Reading a nanobody's interface with a RelE/ParE family toxin

The target is a RelE/ParE family toxin from a type II toxin-antitoxin system, or possibly one domain of it. The site spans a strand near its N-terminus and the neighboring helices, and the binder is a 126-residue nanobody. Every structure and every effect on binding here comes from computation rather than experiment.

Target sequence: MYELKFDKNAADFLNKLEKEDKERIWDKLQQCKLNPFHFLEHLEDIEGFKLRVGDYRVVVDVDRTNNILHILKIGHRKNIYEN

Starting nanobody: QVQLQESGGGLVAAGGSLRLSCAASGNIYALLIMGWYRQAPGKERELVASITLLGSAGYADSVKGRFTISRDNAKNTVYLAMASLKPEDTAVYYCAASTTFSGSDTLLLAERYDYWGQGTQVTVSS

Predicted structure:
């Protein structure tokens, strides 16, 4: 079973969302803790994973040694790669 | 490296109110759960209230309806509004936080928290 850990920028993005979207993303991440590879898609060309939640994307690093899902970035699918 | 600093403690008459604050600094990861614990002389540290990143709160039965926990994620700060204070609420109040969290139970055991403040004294006179 995995624990979550958020980079501050990902948490900041999540906290700005409307309640429904915030809760949908949070709930999907809770599901990932039990079976991460059911929901996570491998990123091309770099290490890491993405999670799709409606129009949002969540960039996740899976630390299998410590059983941690690191939430690195959350964004709208159109804007996810903007810094 | 995470630092938690409480403020707002003091002496107050029974029936009175206080608001505690706890400011966090030095964390590069979000604090997924923050909370307040208290310890009276000769007693074990006990949970008072906790709150997740999303604002879901849990309370000990002894404070339900009298205390309210809240957080301001932009200020990296958690608050405890205490009303209808009783002499039994007299204790040192500690802020606690964790950068990891399972997300299903806000009433965590104290051992699950990675970071603790130094405590602030609350004294309720009869």
């Amino acid at each position: 079973m995995y624990e979550l850990k958020f980079d501050k920028n990902a948490a900041d993005f999540l906290n700005k969302l409307e309640k429904e979207d915030k809760e949908r993303i949070w709930d999907k991440l809770q599901q990932c803790k039990l079976n991460p590879f059911h929901f996570l898609e491998h990123l091309e060309d770099i290490e890491g994973f993405k999670l799709r939640v409606g129009d949002y994307r969540v960039v996740v690093d899976v630390d299998r040694t410590n059983n941690i899902l690191h939430i690195l970035k959350i964004g709208h699918r159109k804007n996810i790669y903007e810094n | 490296q995470v630092q938690l600093q409480e403020s707002g403690g003091g002496l107050v008459a029974a029936g009175g109110s206080l608001r505690l604050s706890c400011a966090a600094s030095g964390n590069i990861y979000a604090l997924l759960i923050m909370g307040w614990y208290r310890q009276a002389p000769g007693k074990e540290r006990e949970l008072v209230a906790s709150i997740t990143l999303l604002g879901s709160a849990g309370y000990a039965d002894s404070v339900k309806g009298r205390f309210t926990i809240s957080r301001d994620n932009a200020k990296n700060t958690v608050y405890l509004a205490m009303a209808s204070l009783k002499p039994e609420d007299t204790a040192v109040y500690y802020c606690a936080a964790s950068t990891t969290f399972s997300g299903s139970d806000t009433l965590l055991l104290a051992e699950r928290y990675d970071y603790w403040g130094q405590g602030t004294q609350v004294t309720v006179s009869s």

Residues are numbered sequentially along each chain, not by an antibody scheme. Each mutant is compared with the template, the best design up to that point, and all substitutions are in the nanobody.

1. What happens when Leu53 goes to Ile in CDR2 and Thr99 to Glu in CDR3? Computed binding rises sharply, and this mutant becomes the template. Leu53 rests on the toxin's Ala11, whereas Ile53 lies against its Trp26, whose broad ring plausibly buries more hydrophobic surface. Position 99 only grazes the target either way, and the nanobody's Asn27 gains a backbone hydrogen bond to toxin Lys8. Neither substitution can take sole credit.

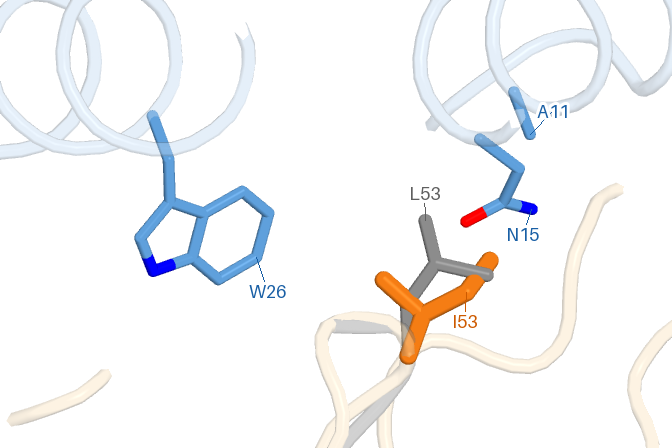
Leu53 to Ile near toxin Ala11, Asn15 and Trp26, with the old side chain gray, the new one orange and target residues blue. Throughout, dashed lines are the polar contacts of just the one model drawn; the text goes by what most predictions agree on, which may be fewer bonds.

2. How about Ile53 to Val with Ser102 to Gly in CDR3? The predicted effect is negative. Val53 still meets the toxin's Trp26, and Gly102 keeps the backbone hydrogen bond to its Lys33, but serine's packing against its Glu3 disappears. Both side chains shrink, so the fit may be looser.

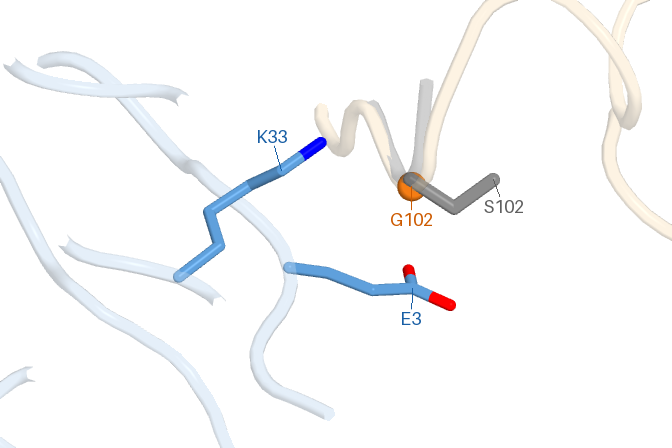
Ser102 to Gly beside toxin Glu3 and Lys33.

3. What does Ile53 to Leu do alongside Ser102 to Arg? It is predicted to impair binding. Arg102 keeps serine's contacts, while Leu53 leaves the target's Trp26 for Ala11. That return to the small alanine is the likelier cost.

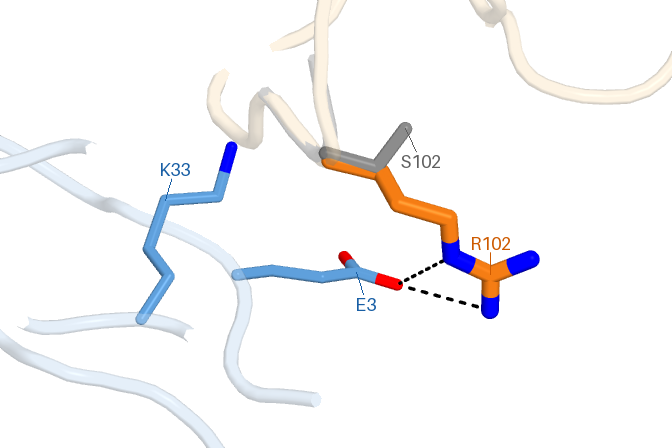
Ser102 to Arg beside toxin Glu3 and Lys33.

4. What comes of Thr106 to Ala and Leu107 to Trp, further along CDR3? Computed binding goes down. Neither position touches the toxin consistently, before or after. The nanobody's Asn27 loses its bond to toxin Lys8, but no direct contact explains why.

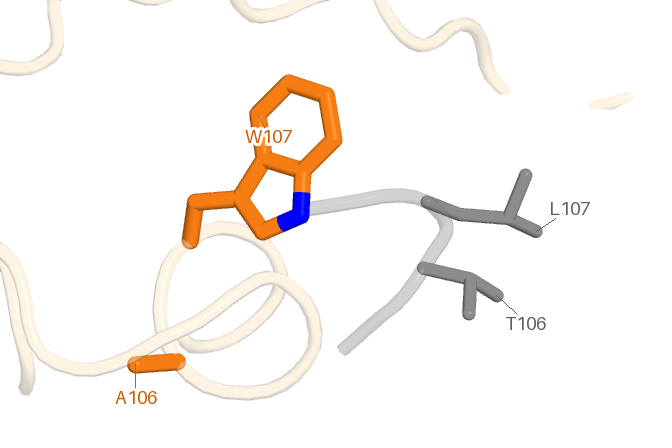
Thr106 to Ala and Leu107 to Trp, with the old binder overlaid on the new pose and no target residue near enough to draw.

5. How does Asn27 to Ser in CDR1 fare with Gly103 to Pro in CDR3? The result is a large predicted loss. Ser27 adds a hydrogen bond to toxin Lys8, and Glu99 and Phe101 gain polar links to its Lys5 and Lys33. However, Pro103 loses glycine's light touch on Lys33, Phe101 loses its backbone pairing with toxin Leu4, and Thr100 and Ser102 lose contacts with toxin Glu3. Rigid proline may pull the loop off the strand.

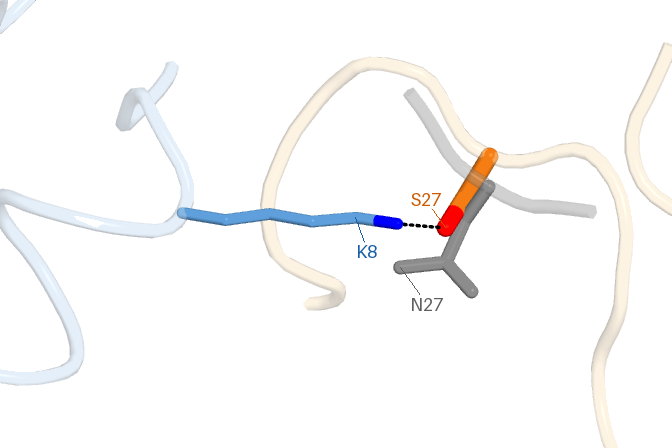
Asn27 to Ser next to toxin Lys8.

6. What follows from Leu32 to Glu in CDR1 and Leu54 to Gly in CDR2? This is expected to be a far weaker binder, and it cannot be placed reliably on the toxin. In the template, Leu32 covers the target's Leu4 and Phe6, and Leu54 its Lys22 and Trp26. A charge in one greasy patch and a gap in the other are both plausible causes.

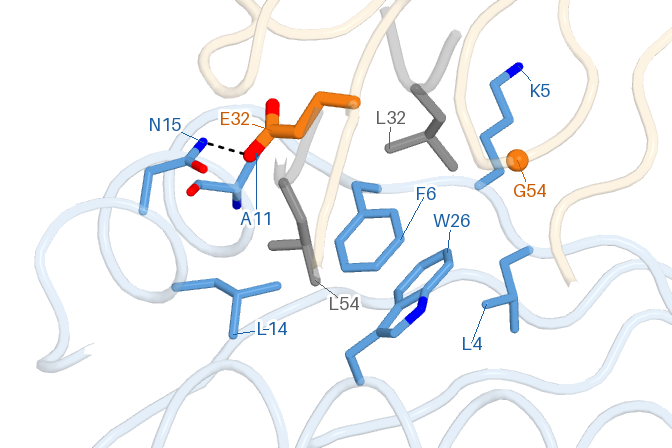
Leu32 to Glu and Leu54 to Gly, with toxin residues including Leu4, Phe6, Leu14 and Trp26.

7. What about Phe101 to Pro with Ser102 to Tyr? Computed binding falls steeply, again with no trustworthy arrangement of the complex. Phe101 normally leans on the toxin's Trp26 and pairs with its Leu4 backbone. Proline has neither an aromatic ring nor a backbone NH, which could undo both, though the bulkier Tyr102 may contribute.

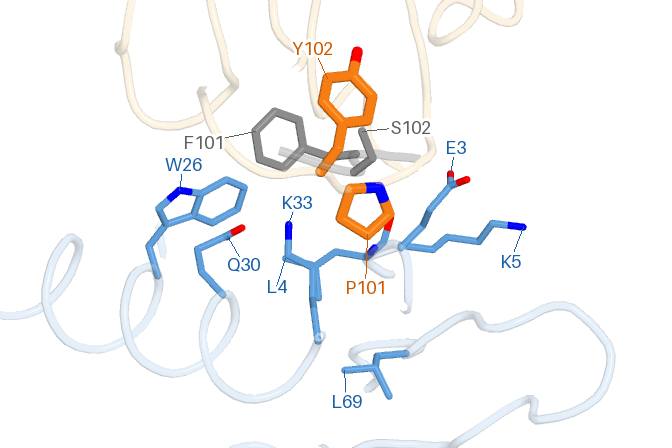
Phe101 to Pro and Ser102 to Tyr, overlaid on the earlier pose near toxin Glu3, Leu4, Trp26 and Lys33.

8. What is the effect of Leu54 to Ile with Asp114 to Ser in CDR3? The pair is predicted to improve binding and is carried forward. Ile54 keeps leucine's contacts with toxin Lys22 and Trp26, and the nanobody's Thr52 now reaches that tryptophan too. Position 114 stays off the interface. CDR1 gives up its bond to toxin Lys8 and its Tyr29 packing on toxin Phe6 and His70, so a snugger CDR2 may outweigh those losses.

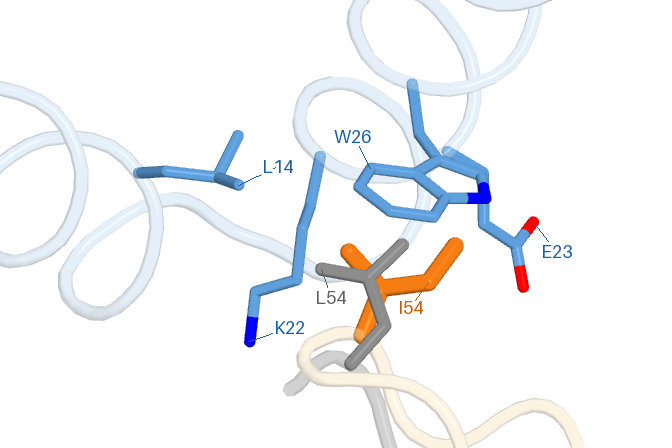
Leu54 to Ile among toxin Leu14, Lys22, Glu23 and Trp26.

9. And Ile28 to Leu in CDR1 with Ala110 to Glu in CDR3? The predicted effect is positive, making this the new template. Position 28 only brushes toxin Lys8, and position 110 has no lasting contact, before or after. Yet Asn27 regains its bond to Lys8, Tyr29 settles on toxin Phe6, and Ala30 pairs with that residue's backbone. The benefit seems indirect, through a better seated CDR1.

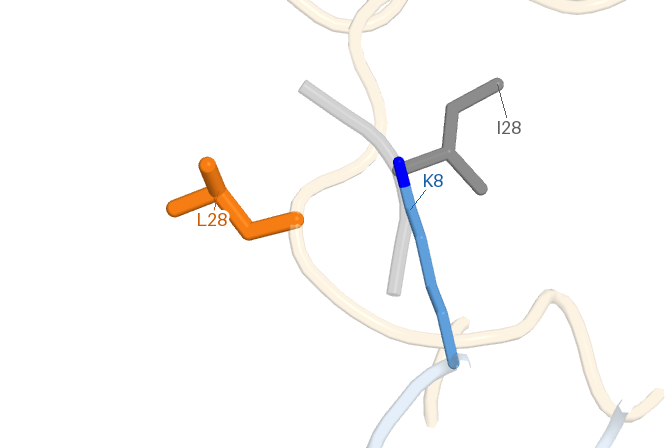
Ile28 to Leu near toxin Lys8, with the old binder overlaid on the new pose.

10. How do Ile54 to Leu and Gly58 to Ile, both in CDR2, work out? The mutant is expected to be a weaker binder. In this template Ile54 also reaches toxin Leu14. Leu54 misses it, Thr52 comes off toxin Trp26, and position 58 stays clear of the target. A salt bridge from the nanobody's Arg112 to toxin Glu3 apparently does not compensate.

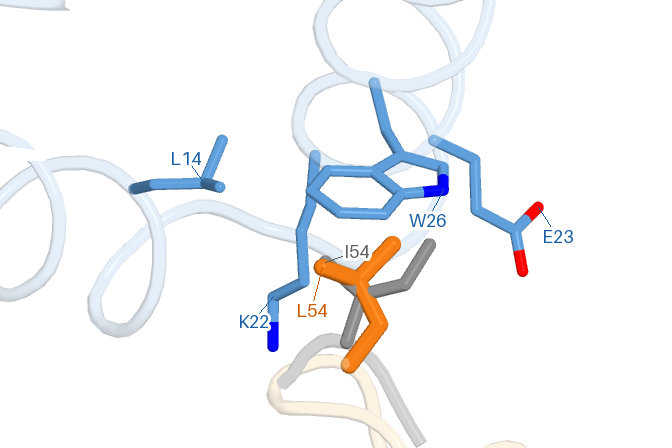
Ile54 to Leu among toxin Leu14, Lys22, Glu23 and Trp26.

11. What do Leu32 to Phe and Phe101 to Trp bring? A large predicted loss. Phe32 keeps leucine's contacts and extends to toxin Trp26. Trp101 gives up the packing on the target's Trp26 and Gln30 and the backbone pairing with its Leu4, while taking over the Lys33 bond from Ser102. Two enlarged side chains may be crowding one patch.

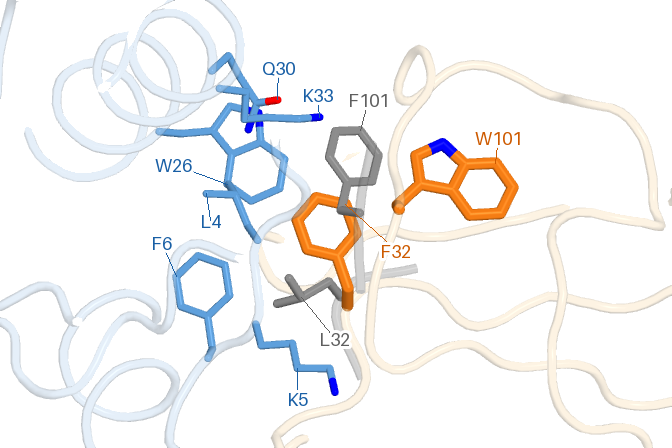
Leu32 to Phe and Phe101 to Trp around toxin Leu4, Phe6, Trp26 and Gln30.

12. What if Glu99 goes to Lys and Phe101 to Asp? Computed binding drops greatly. Asp101 keeps the toxin Leu4 pairing and Trp26 contact, and adds a hydrogen bond to its Gln30 and a salt bridge to its Lys33. Lys99 remains peripheral, while Tyr29 and Thr100 lose packing on toxin Phe6 and Lys5. The new polar links probably cannot replace a buried ring, and Lys99 may also repel Lys5.

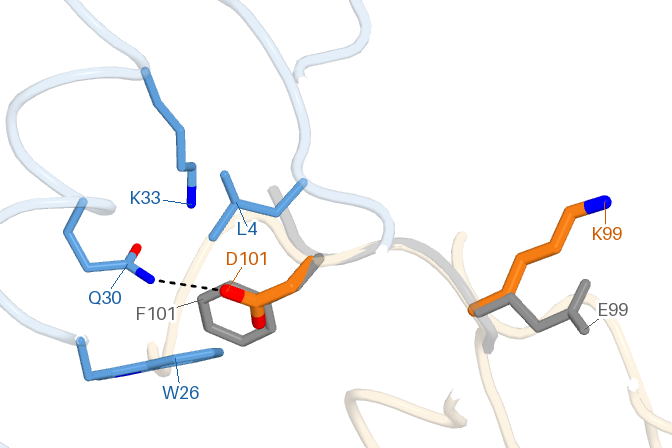
Glu99 to Lys and Phe101 to Asp, with toxin Leu4, Trp26, Gln30 and Lys33.

13. What does Leu32 to Met do with Ser102 to Arg? Predicted binding is essentially unchanged, and the template stays. Met32 keeps toxin Phe6 and trades its Leu4 for Trp26, apparently an even exchange for a flexible hydrophobe. Arg102 again preserves serine's contacts, which supports suspecting Leu53 in the third mutant.

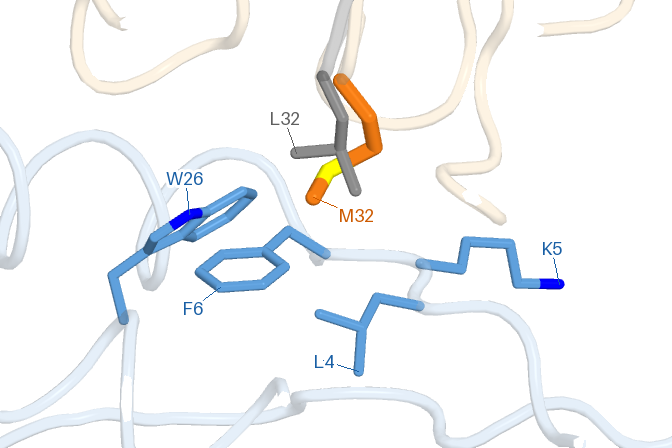
Leu32 to Met near toxin Leu4, Phe6 and Trp26.

14. How does Ile54 to Met fare with Ser102 to Tyr? The predicted effect is negative. Met54 exchanges the toxin's Leu14 for its Glu23, a poorer partner for a hydrophobe, and Thr52 leaves toxin Trp26. Tyr102 adds packing on toxin Met1 and Arg112 bridges to its Glu3, seemingly too little in return.

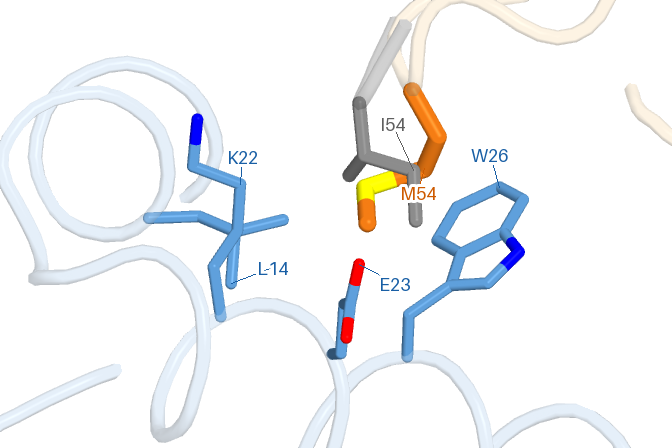
Ile54 to Met among toxin Leu14, Lys22, Glu23 and Trp26.

15. What about Ile54 to Leu with Asp105 to Arg in CDR3? Computed binding goes down. Unlike aspartate, Arg105 engages the toxin, forming a salt bridge with its Glu23. But Leu54 also shifts from toxin Leu14 toward Glu23, and Thr52 loses toxin Trp26. An exposed ion pair may be worth less than that packing.

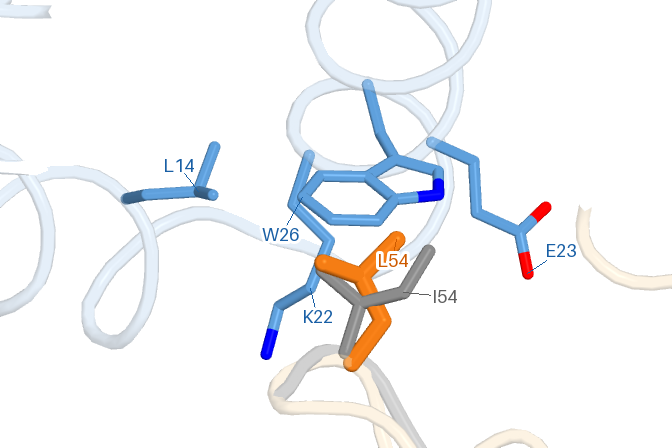
Ile54 to Leu, drawn with toxin Leu14, Lys22, Glu23 and Trp26.

16. What results from Ile54 to Leu with Gly103 to Tyr? The pair is predicted to impair binding severely. Leu54 keeps all of isoleucine's partners this time, although Thr52 again loses toxin Trp26. Tyr103 only skims toxin Lys33, to which Phe101 gains a backbone bond. The contacts do not explain so large a drop; perhaps the loop needs glycine's flexibility.

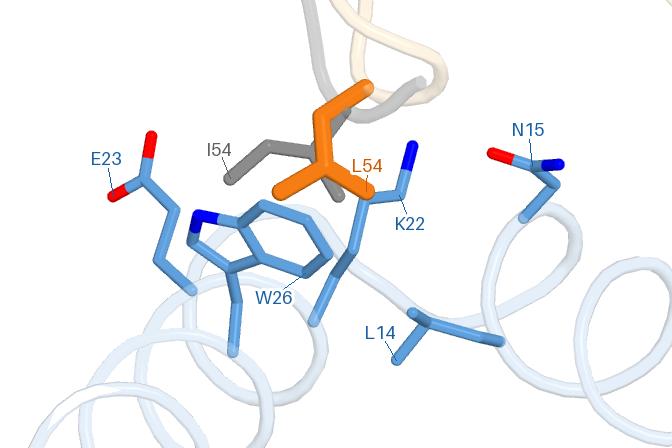
Ile54 to Leu near toxin Leu14, Asn15, Lys22, Glu23 and Trp26.

17. What happens with Tyr29 to Phe in CDR1 and Phe101 to Tyr? The mutant is expected to be a much weaker binder, with no dependable placement on the target. Tyr29 loses a hydroxyl where it lay against toxin Lys5, Phe6 and His70, and position 101 gains one near toxin Trp26 and Gln30. Burying an unpaired hydroxyl could be costly, but the two effects cannot be separated.

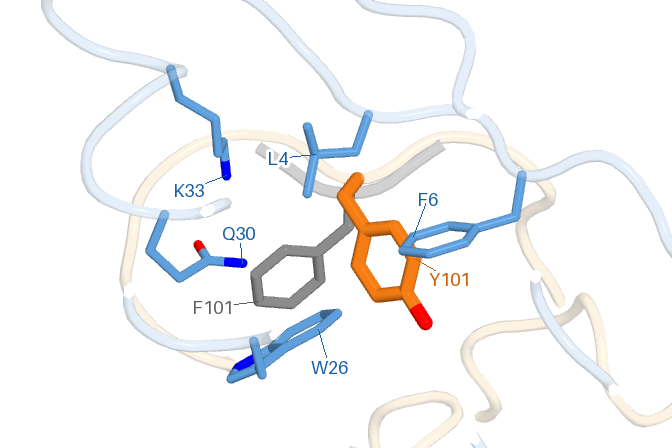
Phe101 to Tyr near toxin Leu4, Phe6, Trp26 and Gln30.

The best design is the ninth mutant, which has a confidently modelled interface and is predicted to bind far better than the start. It carries Ile28 to Leu, Leu53 to Ile, Leu54 to Ile, Thr99 to Glu, Ala110 to Glu and Asp114 to Ser.

Final nanobody: QVQLQESGGGLVAAGGSLRLSCAASGNLYALLIMGWYRQAPGKERELVASITIIGSAGYADSVKGRFTISRDNAKNTVYLAMASLKPEDTAVYYCAASETFSGSDTLLLEERYSYWGQGTQVTVSS

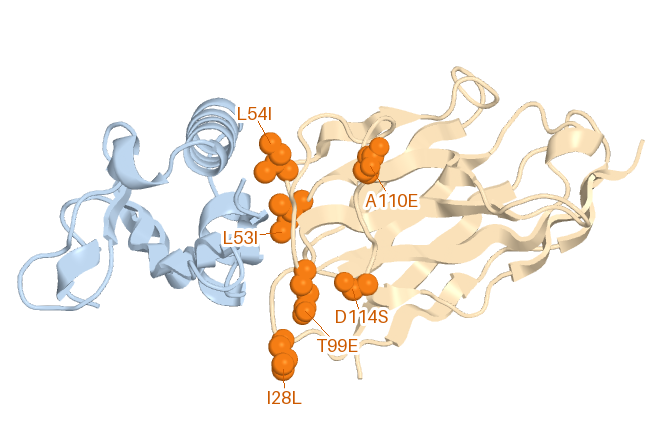
The final complex, with the toxin pale blue, the nanobody pale orange and side chains that differ from the start as orange spheres.

What does this toxin want from a binder? Since substitutions come in pairs, single-position preferences are inferences. The predictions favor hydrophobic cover for the toxin's Trp26, supplied by the nanobody's Thr52, Ile53, Ile54 and Phe101, with isoleucine preferred at both 53 and 54. They also favor backbone pairing along the toxin's strand, from binder Ala30 to target Phe6 and binder Phe101 to target Leu4. Binder position 32 suits leucine or methionine, Tyr29 is worth keeping, and 102 appears to accept serine or arginine. At the rim, binder Asn27, Asn73, Thr100 and Ser102 hydrogen-bond to toxin Lys8, Asn15, Glu3 and Lys33, respectively.

The predictions disfavor replacing Phe101 or Gly103, putting a charge at 32, or removing the side chain at 54. Above all, they argue against trading close packing and backbone pairing for extra salt bridges.